Side-chain swaps in a minibinder against a CBS domain-containing protein

The site on this CBS domain-containing protein from an Armatimonadota bacterium posed a mixed chemical problem. Lysines and arginines surrounded a few hydrophobic side chains and small hydroxyl groups, so a binder had to cover greasy surface without leaving polar groups stranded.

Target sequence: MIASKTAADIMTKRVVTVTPRTSIKQLAALLAKRKISGAPVVDDPRKKQLVGIVSEADILAKPRGARYVSQIMKTKVVTVSPDAPVEEIARLLAKHKIKRVPVVEEGKVVGIVSRADIVKAMAG

Starting binder, 87 residues: NEEFDFELDLEFAEELDPDAVLMAELFILHLREKPPGQSISEAFKEFVNDHPVSPELQEEVKEAFRRAKPKSEKQRRKLEALLRAIQ

Folding the sequences together gives this model.
């Protein structure tokens, strides 16, 4: 039996995260600078317990007067474990129409997997 | 009203902890929103409270700035002012 690759094998470990107290202006500037469309929201930059996810779409849909990530983030977050097979991750991305998924171990963000990571893994 | 324009474009050393580099970048963005009259030192205290930045991570952020490469003399002066304020 050939073992399939997992989230841990292909994930980006240097995850760009924000906190609930990050301003929406800071978020927008960070997403643009890092050329990414979204980020996990963590309660602490070192412990990285996942509390939400936020994207460009959330910024565009923000309520008038919203200033902080906590006011626009989604708290029901699609995640995978480090041992999730690549094929499962691919299906989740397609099903939920999302570009990336946080890899979470015991509530802690340990990585992120993008569509590009999936395609690269399937090619090899 | 226009934002406070604290433009600081730095190159951070690759061997640094990515969490520290991210926090340094977020602090630069925080400075762009600071109110007139707030010192950089006060802004840093506010920032570390908003992003519960541990004393150890605070020191790593300062180190990231110490080792950062400014891209111009104007950026160097801004970086030096920042370093004086948060040391």
């Amino acid at each position: 039996m050939i073992a399939s690759k997992t989230a841990a094998d292909i994930m980006t470990k240097r995850v760009v995260t924000v906190t609930p107290r990050t301003s929406i202006k800071q978020l927008a500037a960070l997403l643009a600078k890092r050329k990414i469309s979204g980020a996990p929201v963590v309660d602490d930059p070192r412990k990285k317990q996942l509390v939400g996810i936020v994207s460009e779409a959330d910024i565009l849909a923000k309520p008038r007067g919203a200033r902080y990530v906590s006011q626009i983030m989604k708290t029901k977050v699609v995640t995978v474990s480090p041992d999730a097979p690549v094929e499962e991750i691919a299906r989740l991305l397609a099903k939920h129409k999302i570009k990336r998924v946080p890899v979470v171990e015991e509530g802690k963000v340990v990585g992120i997997v993008s569509r590009a990571d999936i395609v690269k893994a399937m090619a090899g | 009203n226009e934002e406070f324009d604290f433009e600081l474009d730095l190159e951070f050393a690759e061997e640094l902890d990515p969490d520290a580099v991210l926090m340094a970048e977020l602090f630069i963005l925080h400075l762009r929103e600071k109110p007139p009259g707030q010192s950089i030192s006060e802004a840093f205290k506010e920032f570390v409270n908003d992003h519960p930045v541990s004393p150890e991570l605070q020191e790593e952020v300062k180190e990231a700035f110490r080792r950062a490469k400014p891209k111009s003399e104007k950026q160097r002066r801004k970086l030096e002012a920042l370093l004086r304020a948060i040391q």

All structures and binding outcomes here were computational predictions, and none was measured. Every swap was made in the binder, and each variant was built on and compared with the current lead, initially the starting design.

1. P18E with H51Q was expected to hurt badly. Binder P18 had rested against target R14, while H51 lay against target T19 and hydrogen-bonded to T22. Glutamate might have paired with the arginine, but the variant could not be placed reliably, and neither swap could be singled out.

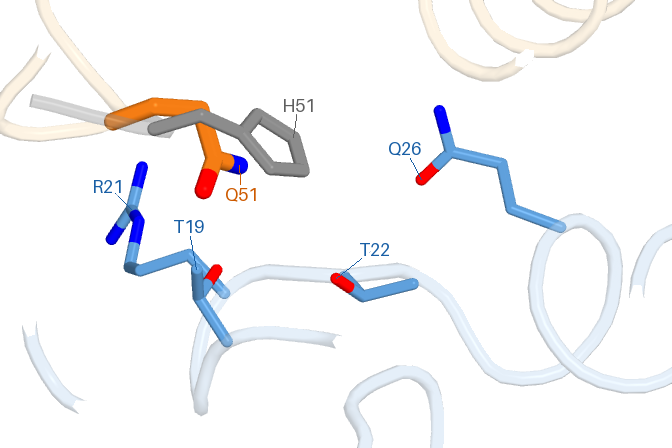
H51Q overlaid on the earlier pose near target T19, R21 and T22, with the old side chain gray, the new one orange and target residues blue. Each close-up shows one of several predicted models, with close polar atoms joined by dashes; the text counts only contacts that most of the models share.

2. For E3L and E33K, the predicted effect was strongly negative. Binder E3 had no lasting contact, but E33 had hydrogen-bonded to target S23 and leaned on K25. No dependable complex emerged, plausibly because lysine removed a hydrogen-bond acceptor and put positive charge beside K25.

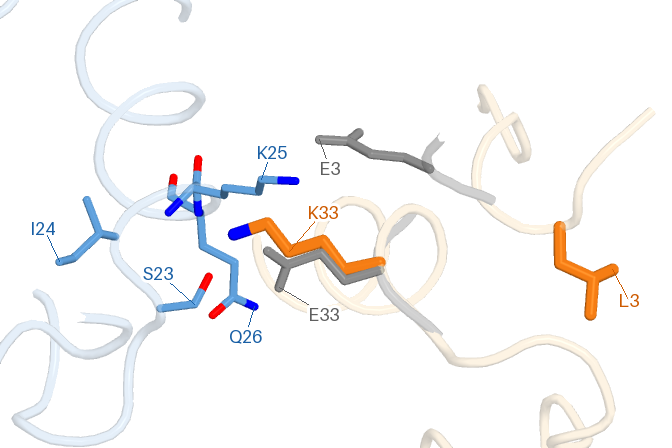
E33K and E3L overlaid on the earlier pose, with target S23 and K25.

3. L29Y plus E33H was expected to hurt a great deal. Binder L29, in the first helix, had nestled against target Q26, A29 and L30. Tyrosine may have been too bulky there, and histidine gave up the negative charge near target K25. The binding geometry became uncertain.

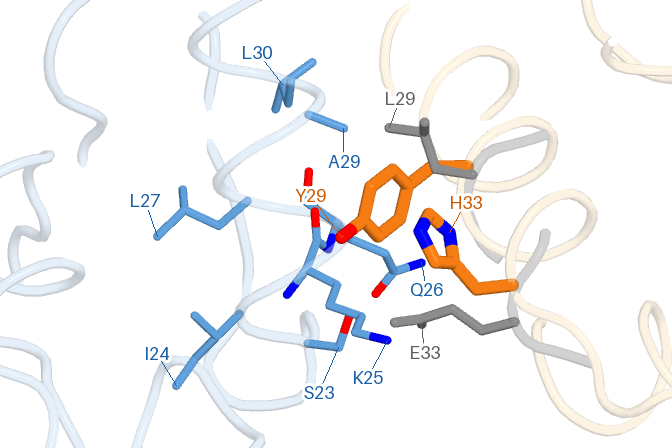
L29Y and E33H overlaid on the earlier pose near target S23, K25, Q26, A29 and L30.

4. L22V, D50W, P52K and S54E together had a large negative predicted effect. Binder L22 had covered target V16, T17 and L30, and D50 had formed a salt bridge with target R21; loop residues P52 and S54 contributed little direct contact. Valine's shorter reach and the missing acid were both plausible reasons why no credible pose remained.

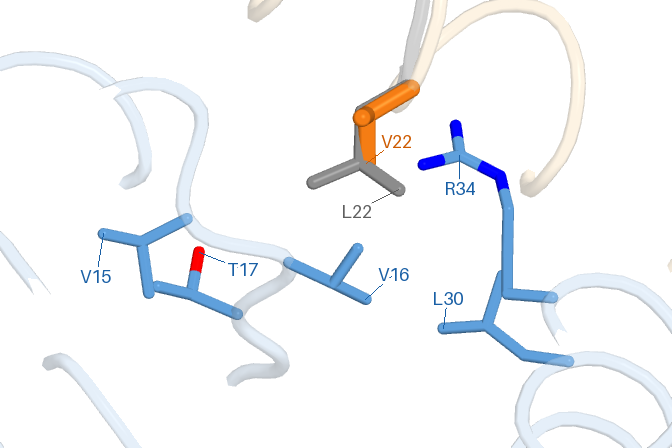
L22V overlaid on the earlier pose near target V16, T17 and L30.

5. D19W, L29M, H30N and E33Q were expected to hurt severely. They removed the acid paired with target K48, neutralized binder E33, reshaped the hydrophobic side chain at 29 and replaced a histidine that grazed target Q26. The model found no convincing placement, perhaps because two acids were lost against a basic surface.

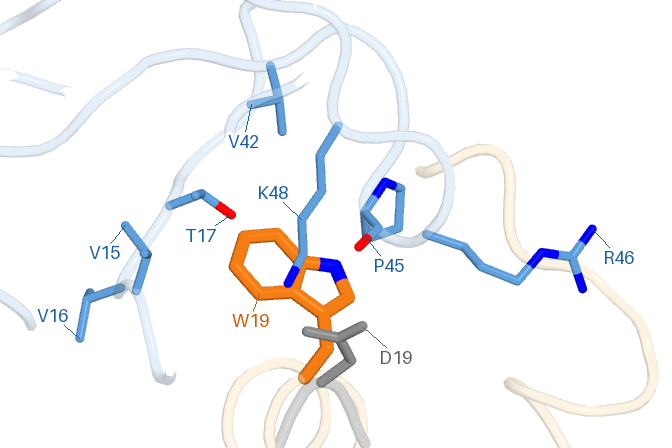
D19W overlaid on the earlier pose near target P45, R46 and K48.

6. P52G with S54D was expected to help greatly, and this variant became the current lead. Like proline, binder G52 only brushed target D44 and P45, and it no longer reached D43. D54 made a faint new contact with target R46. Such light contacts hardly explained the gain, though a more flexible loop or extra negative charge near the arginine may have contributed.

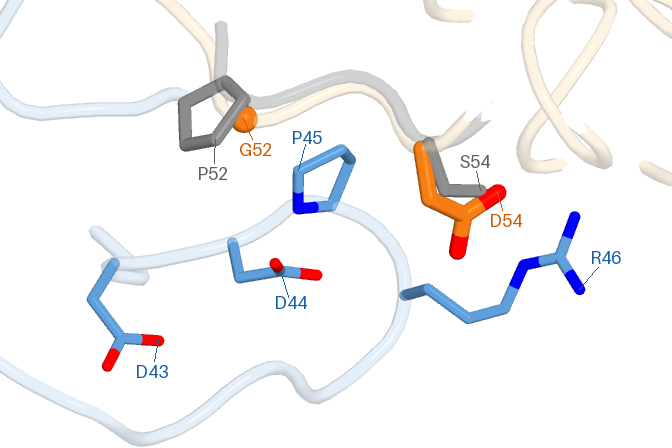
P52G and S54D beside target D43, D44, P45 and R46.

7. The predicted effect of M23Q and G52P was sharply negative. Binder Q23 lay against target P45 as methionine had, and the restored proline again skimmed target D43, D44 and P45. Elsewhere, binder L22 lost target T17, and H51 lost the hydrogen bond to T19 and contact with T22 that it had in the current lead. Stiffening the loop may have disturbed the neighboring histidine.

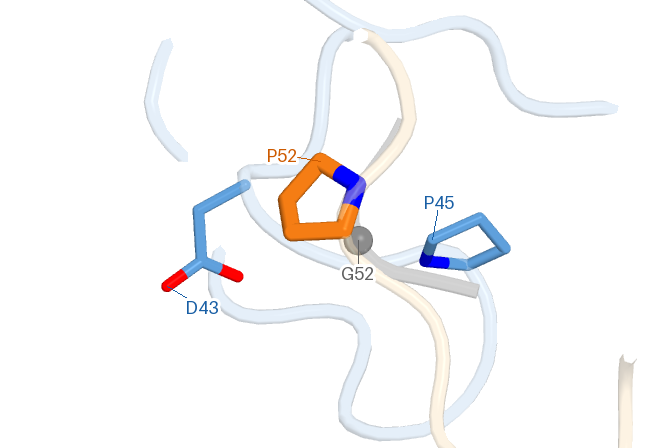
G52P beside target D43 and P45.

8. L22Q, R32L, E33V and F47R were expected to hurt heavily. Binder R32 and F47 had only grazed target A29 and Q26, respectively. The likelier problems were a polar amide facing target V16 and L30, and a valine whose side chain could not hydrogen-bond to target S23. No trustworthy pose was available to check this.

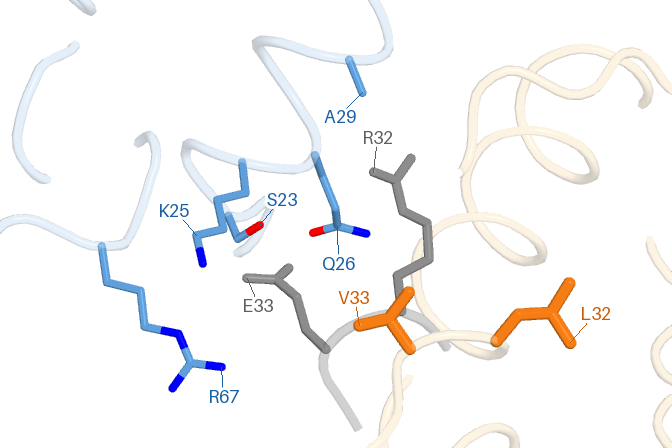
E33V and R32L overlaid on the earlier pose near target S23, K25 and A29.

9. D9E, M23Q, H30F and H51Q had a clearly positive predicted effect, and all four passed into the current lead. Binder F30 sat more fully against target Q26 than histidine had. Q51, whose amide can both donate and accept, hydrogen-bonded to target T19 and T22, while Q23 stayed on target P45. The binder gave up position 9's salt bridge to target K33 and L22's contact with T17. No swap could take sole credit, but finding H51Q and M23Q here shifted suspicion for variants 1 and 7 toward P18E and G52P.

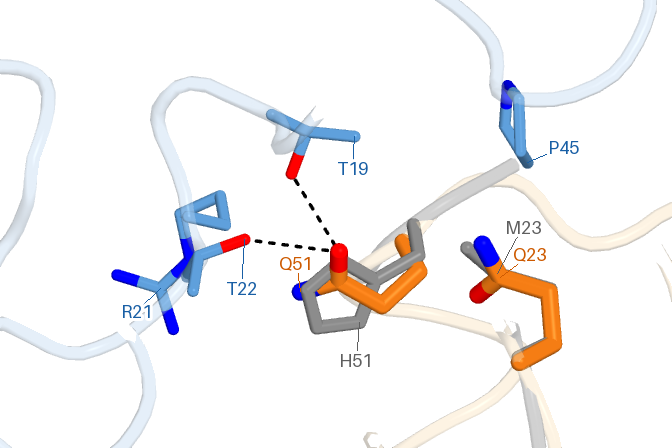
H51Q and M23Q with target T19, R21, T22 and P45.

10. Q51D and E60R were expected to hurt substantially. Aspartate was shorter than the glutamine serving target T19 and T22 and could not donate a hydrogen bond. Binder E60 had formed a salt bridge with target R46, which arginine would probably repel. The complex could no longer be modelled with confidence.

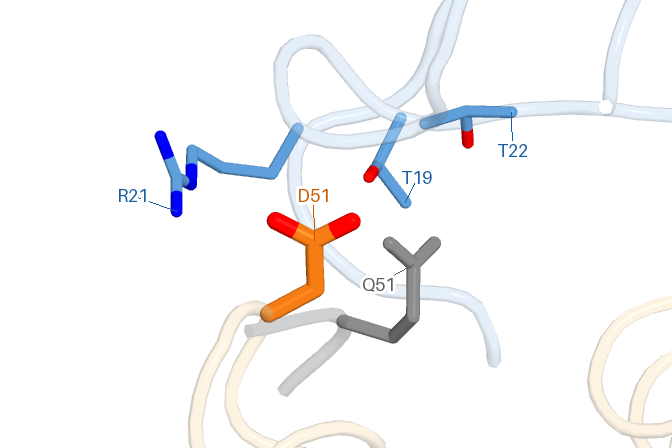
Q51D overlaid on the earlier pose near target T19, R21 and T22.

11. With P18K, D50P, V53P and L57F, the predicted effect was very negative. Lysine brought positive charge toward target R14, and P50 could not keep the salt bridge to target R21. Binder V53 had skimmed target P45, and L57 had lain across P45 and R46. The pose was unreliable, and the new prolines may also have strained the backbone.

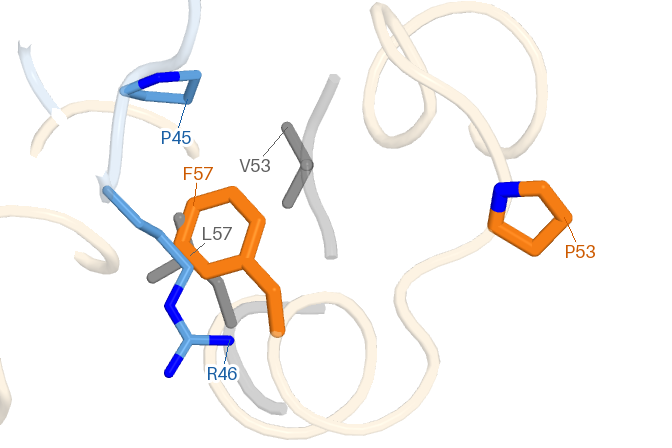
L57F and V53P beside target P45 and R46.

12. E25D, L29V, F30W and Q51V were expected to hurt considerably. The swaps shortened the acid paired with target R34 and the side chain covering target A29 and L30, enlarged the ring on target Q26, and removed the amide bonded to T19 and T22. Any of these might explain why the placement became doubtful.

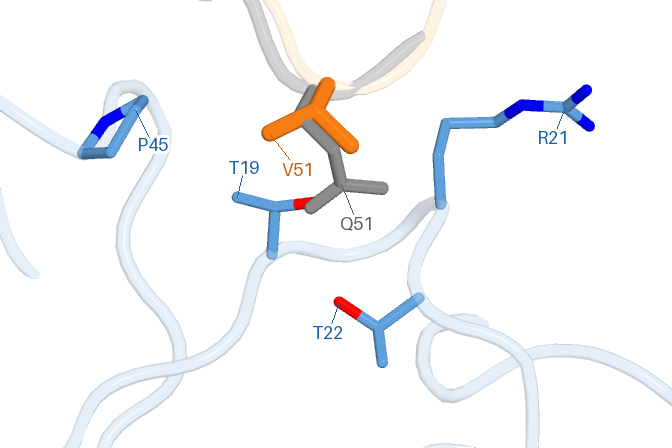
Q51V overlaid on the earlier pose near target T19 and T22.

13. For L22M with F30L, the predicted effect was negative by a wide margin. Binder M22 still met target V16 and L30, and the new leucine still met target Q26, so the contacts did not explain the loss. Side-chain shape may have mattered beyond hydrophobicity.

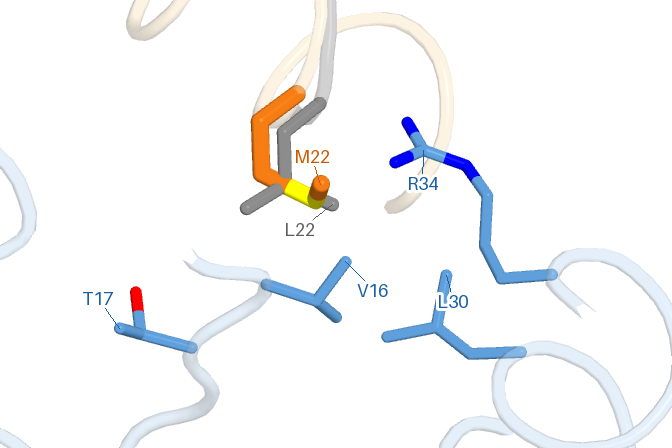
L22M with target V16, T17, L30 and R34.

14. L29E, R32H, D54G and L57H were expected to do major harm. Binder E29 kept target Q26 and A29 but lost L30, a poor partner for a carboxylate. H32 and G54 lost the faint contacts with target A29 and R46, and H57 hydrogen-bonded to R46 but left P45. Binder L26 picked up target L30, yet the new contacts apparently could not offset the loss of the leucines.

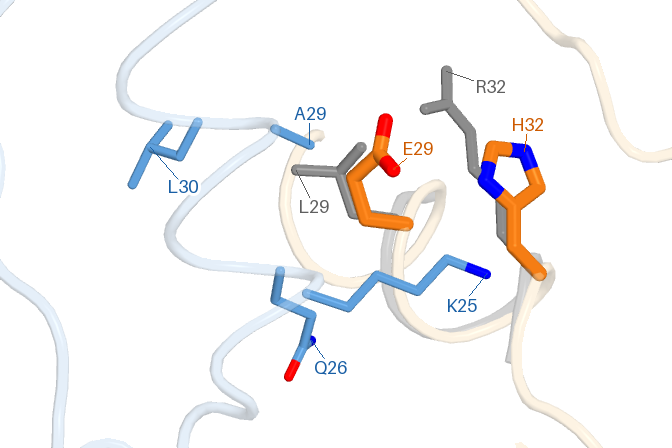
L29E and R32H near target K25, Q26, A29 and L30.

15. F30H and Q51N were expected to make little difference, and the current lead stayed. Binder H30 only brushed target Q26, while the shorter N51 kept the hydrogen bond to target T19 but not to T22. This suggested that neither the phenyl ring nor the T22 bond was essential.

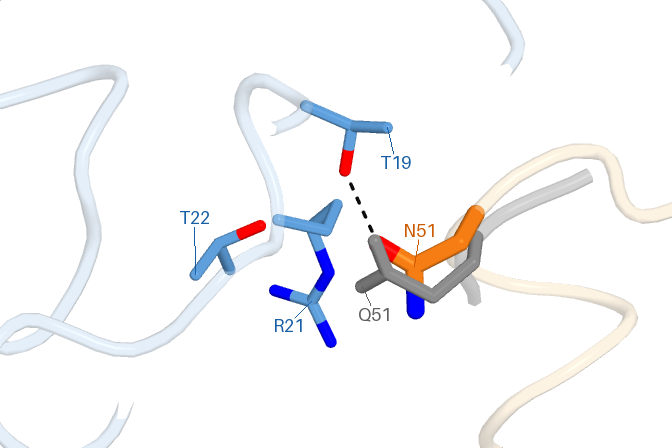
Q51N beside target T19, R21 and T22.

16. L29I with E33V had a strongly negative predicted effect. Binder I29 retained target Q26, A29 and L30, but V33 lost the hydrogen bond to target S23 and scarcely reached K25. Binder D50 also stopped lying against target R21. The contacts pointed toward E33V, although both new residues were beta-branched and may have weakened the helix.

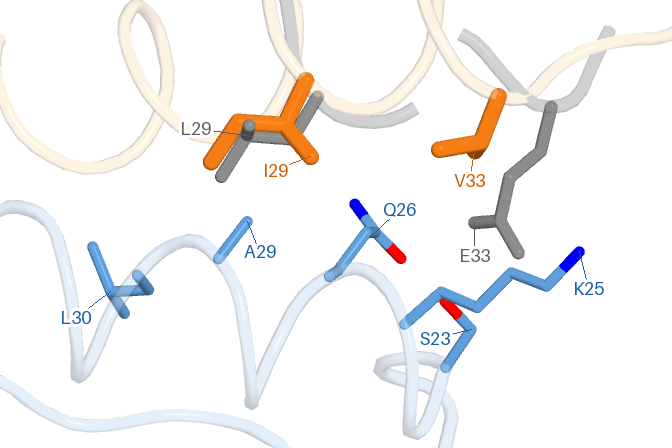
L29I and E33V near target S23, K25, Q26, A29 and L30.

The best design overall was variant 9, carrying D9E, M23Q, H30F, H51Q, P52G and S54D. Its modelled interface was confident, and it was predicted to bind far better than the start.

Final binder: NEEFDFELELEFAEELDPDAVLQAELFILFLREKPPGQSISEAFKEFVNDQGVDPELQEEVKEAFRRAKPKSEKQRRKLEALLRAIQ

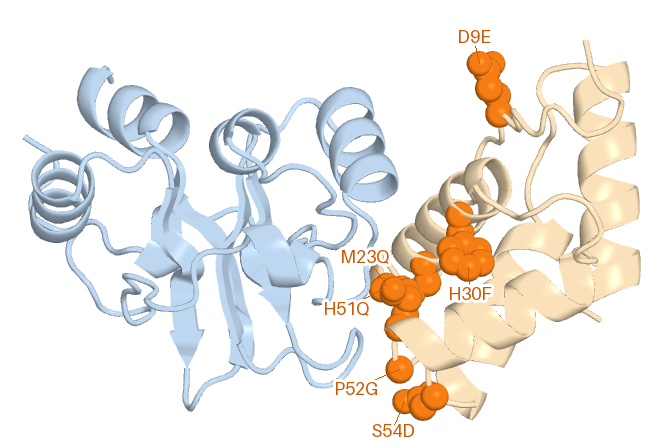
The final complex, with the target pale blue, the binder pale orange and side chains that differ from the start as orange spheres.

The predictions favored hydrophobic contacts bordered by acids. Binder L22 covered target V16 and L30, L29 covered Q26, A29 and L30, and L57 lay on P45 and R46. Binder P18 met target R14, while L26 made a backbone hydrogen bond to Q26. Around them, binder D19, E25, D50 and E60 paired with target K48, R34, R21 and R46, respectively, and binder E33 engaged target S23 and K25.

They also favored a neutral hydrogen-bonding side chain at binder 51 for target T19, a flat ring at 30 for target Q26, and glycine at 52 together with aspartate at 54. The changes to avoid were removing or reversing the interface acids, stiffening that loop, and replacing L22 or L29, even with other hydrophobic residues. Since every variant combined swaps, these single-position preferences remained inferences.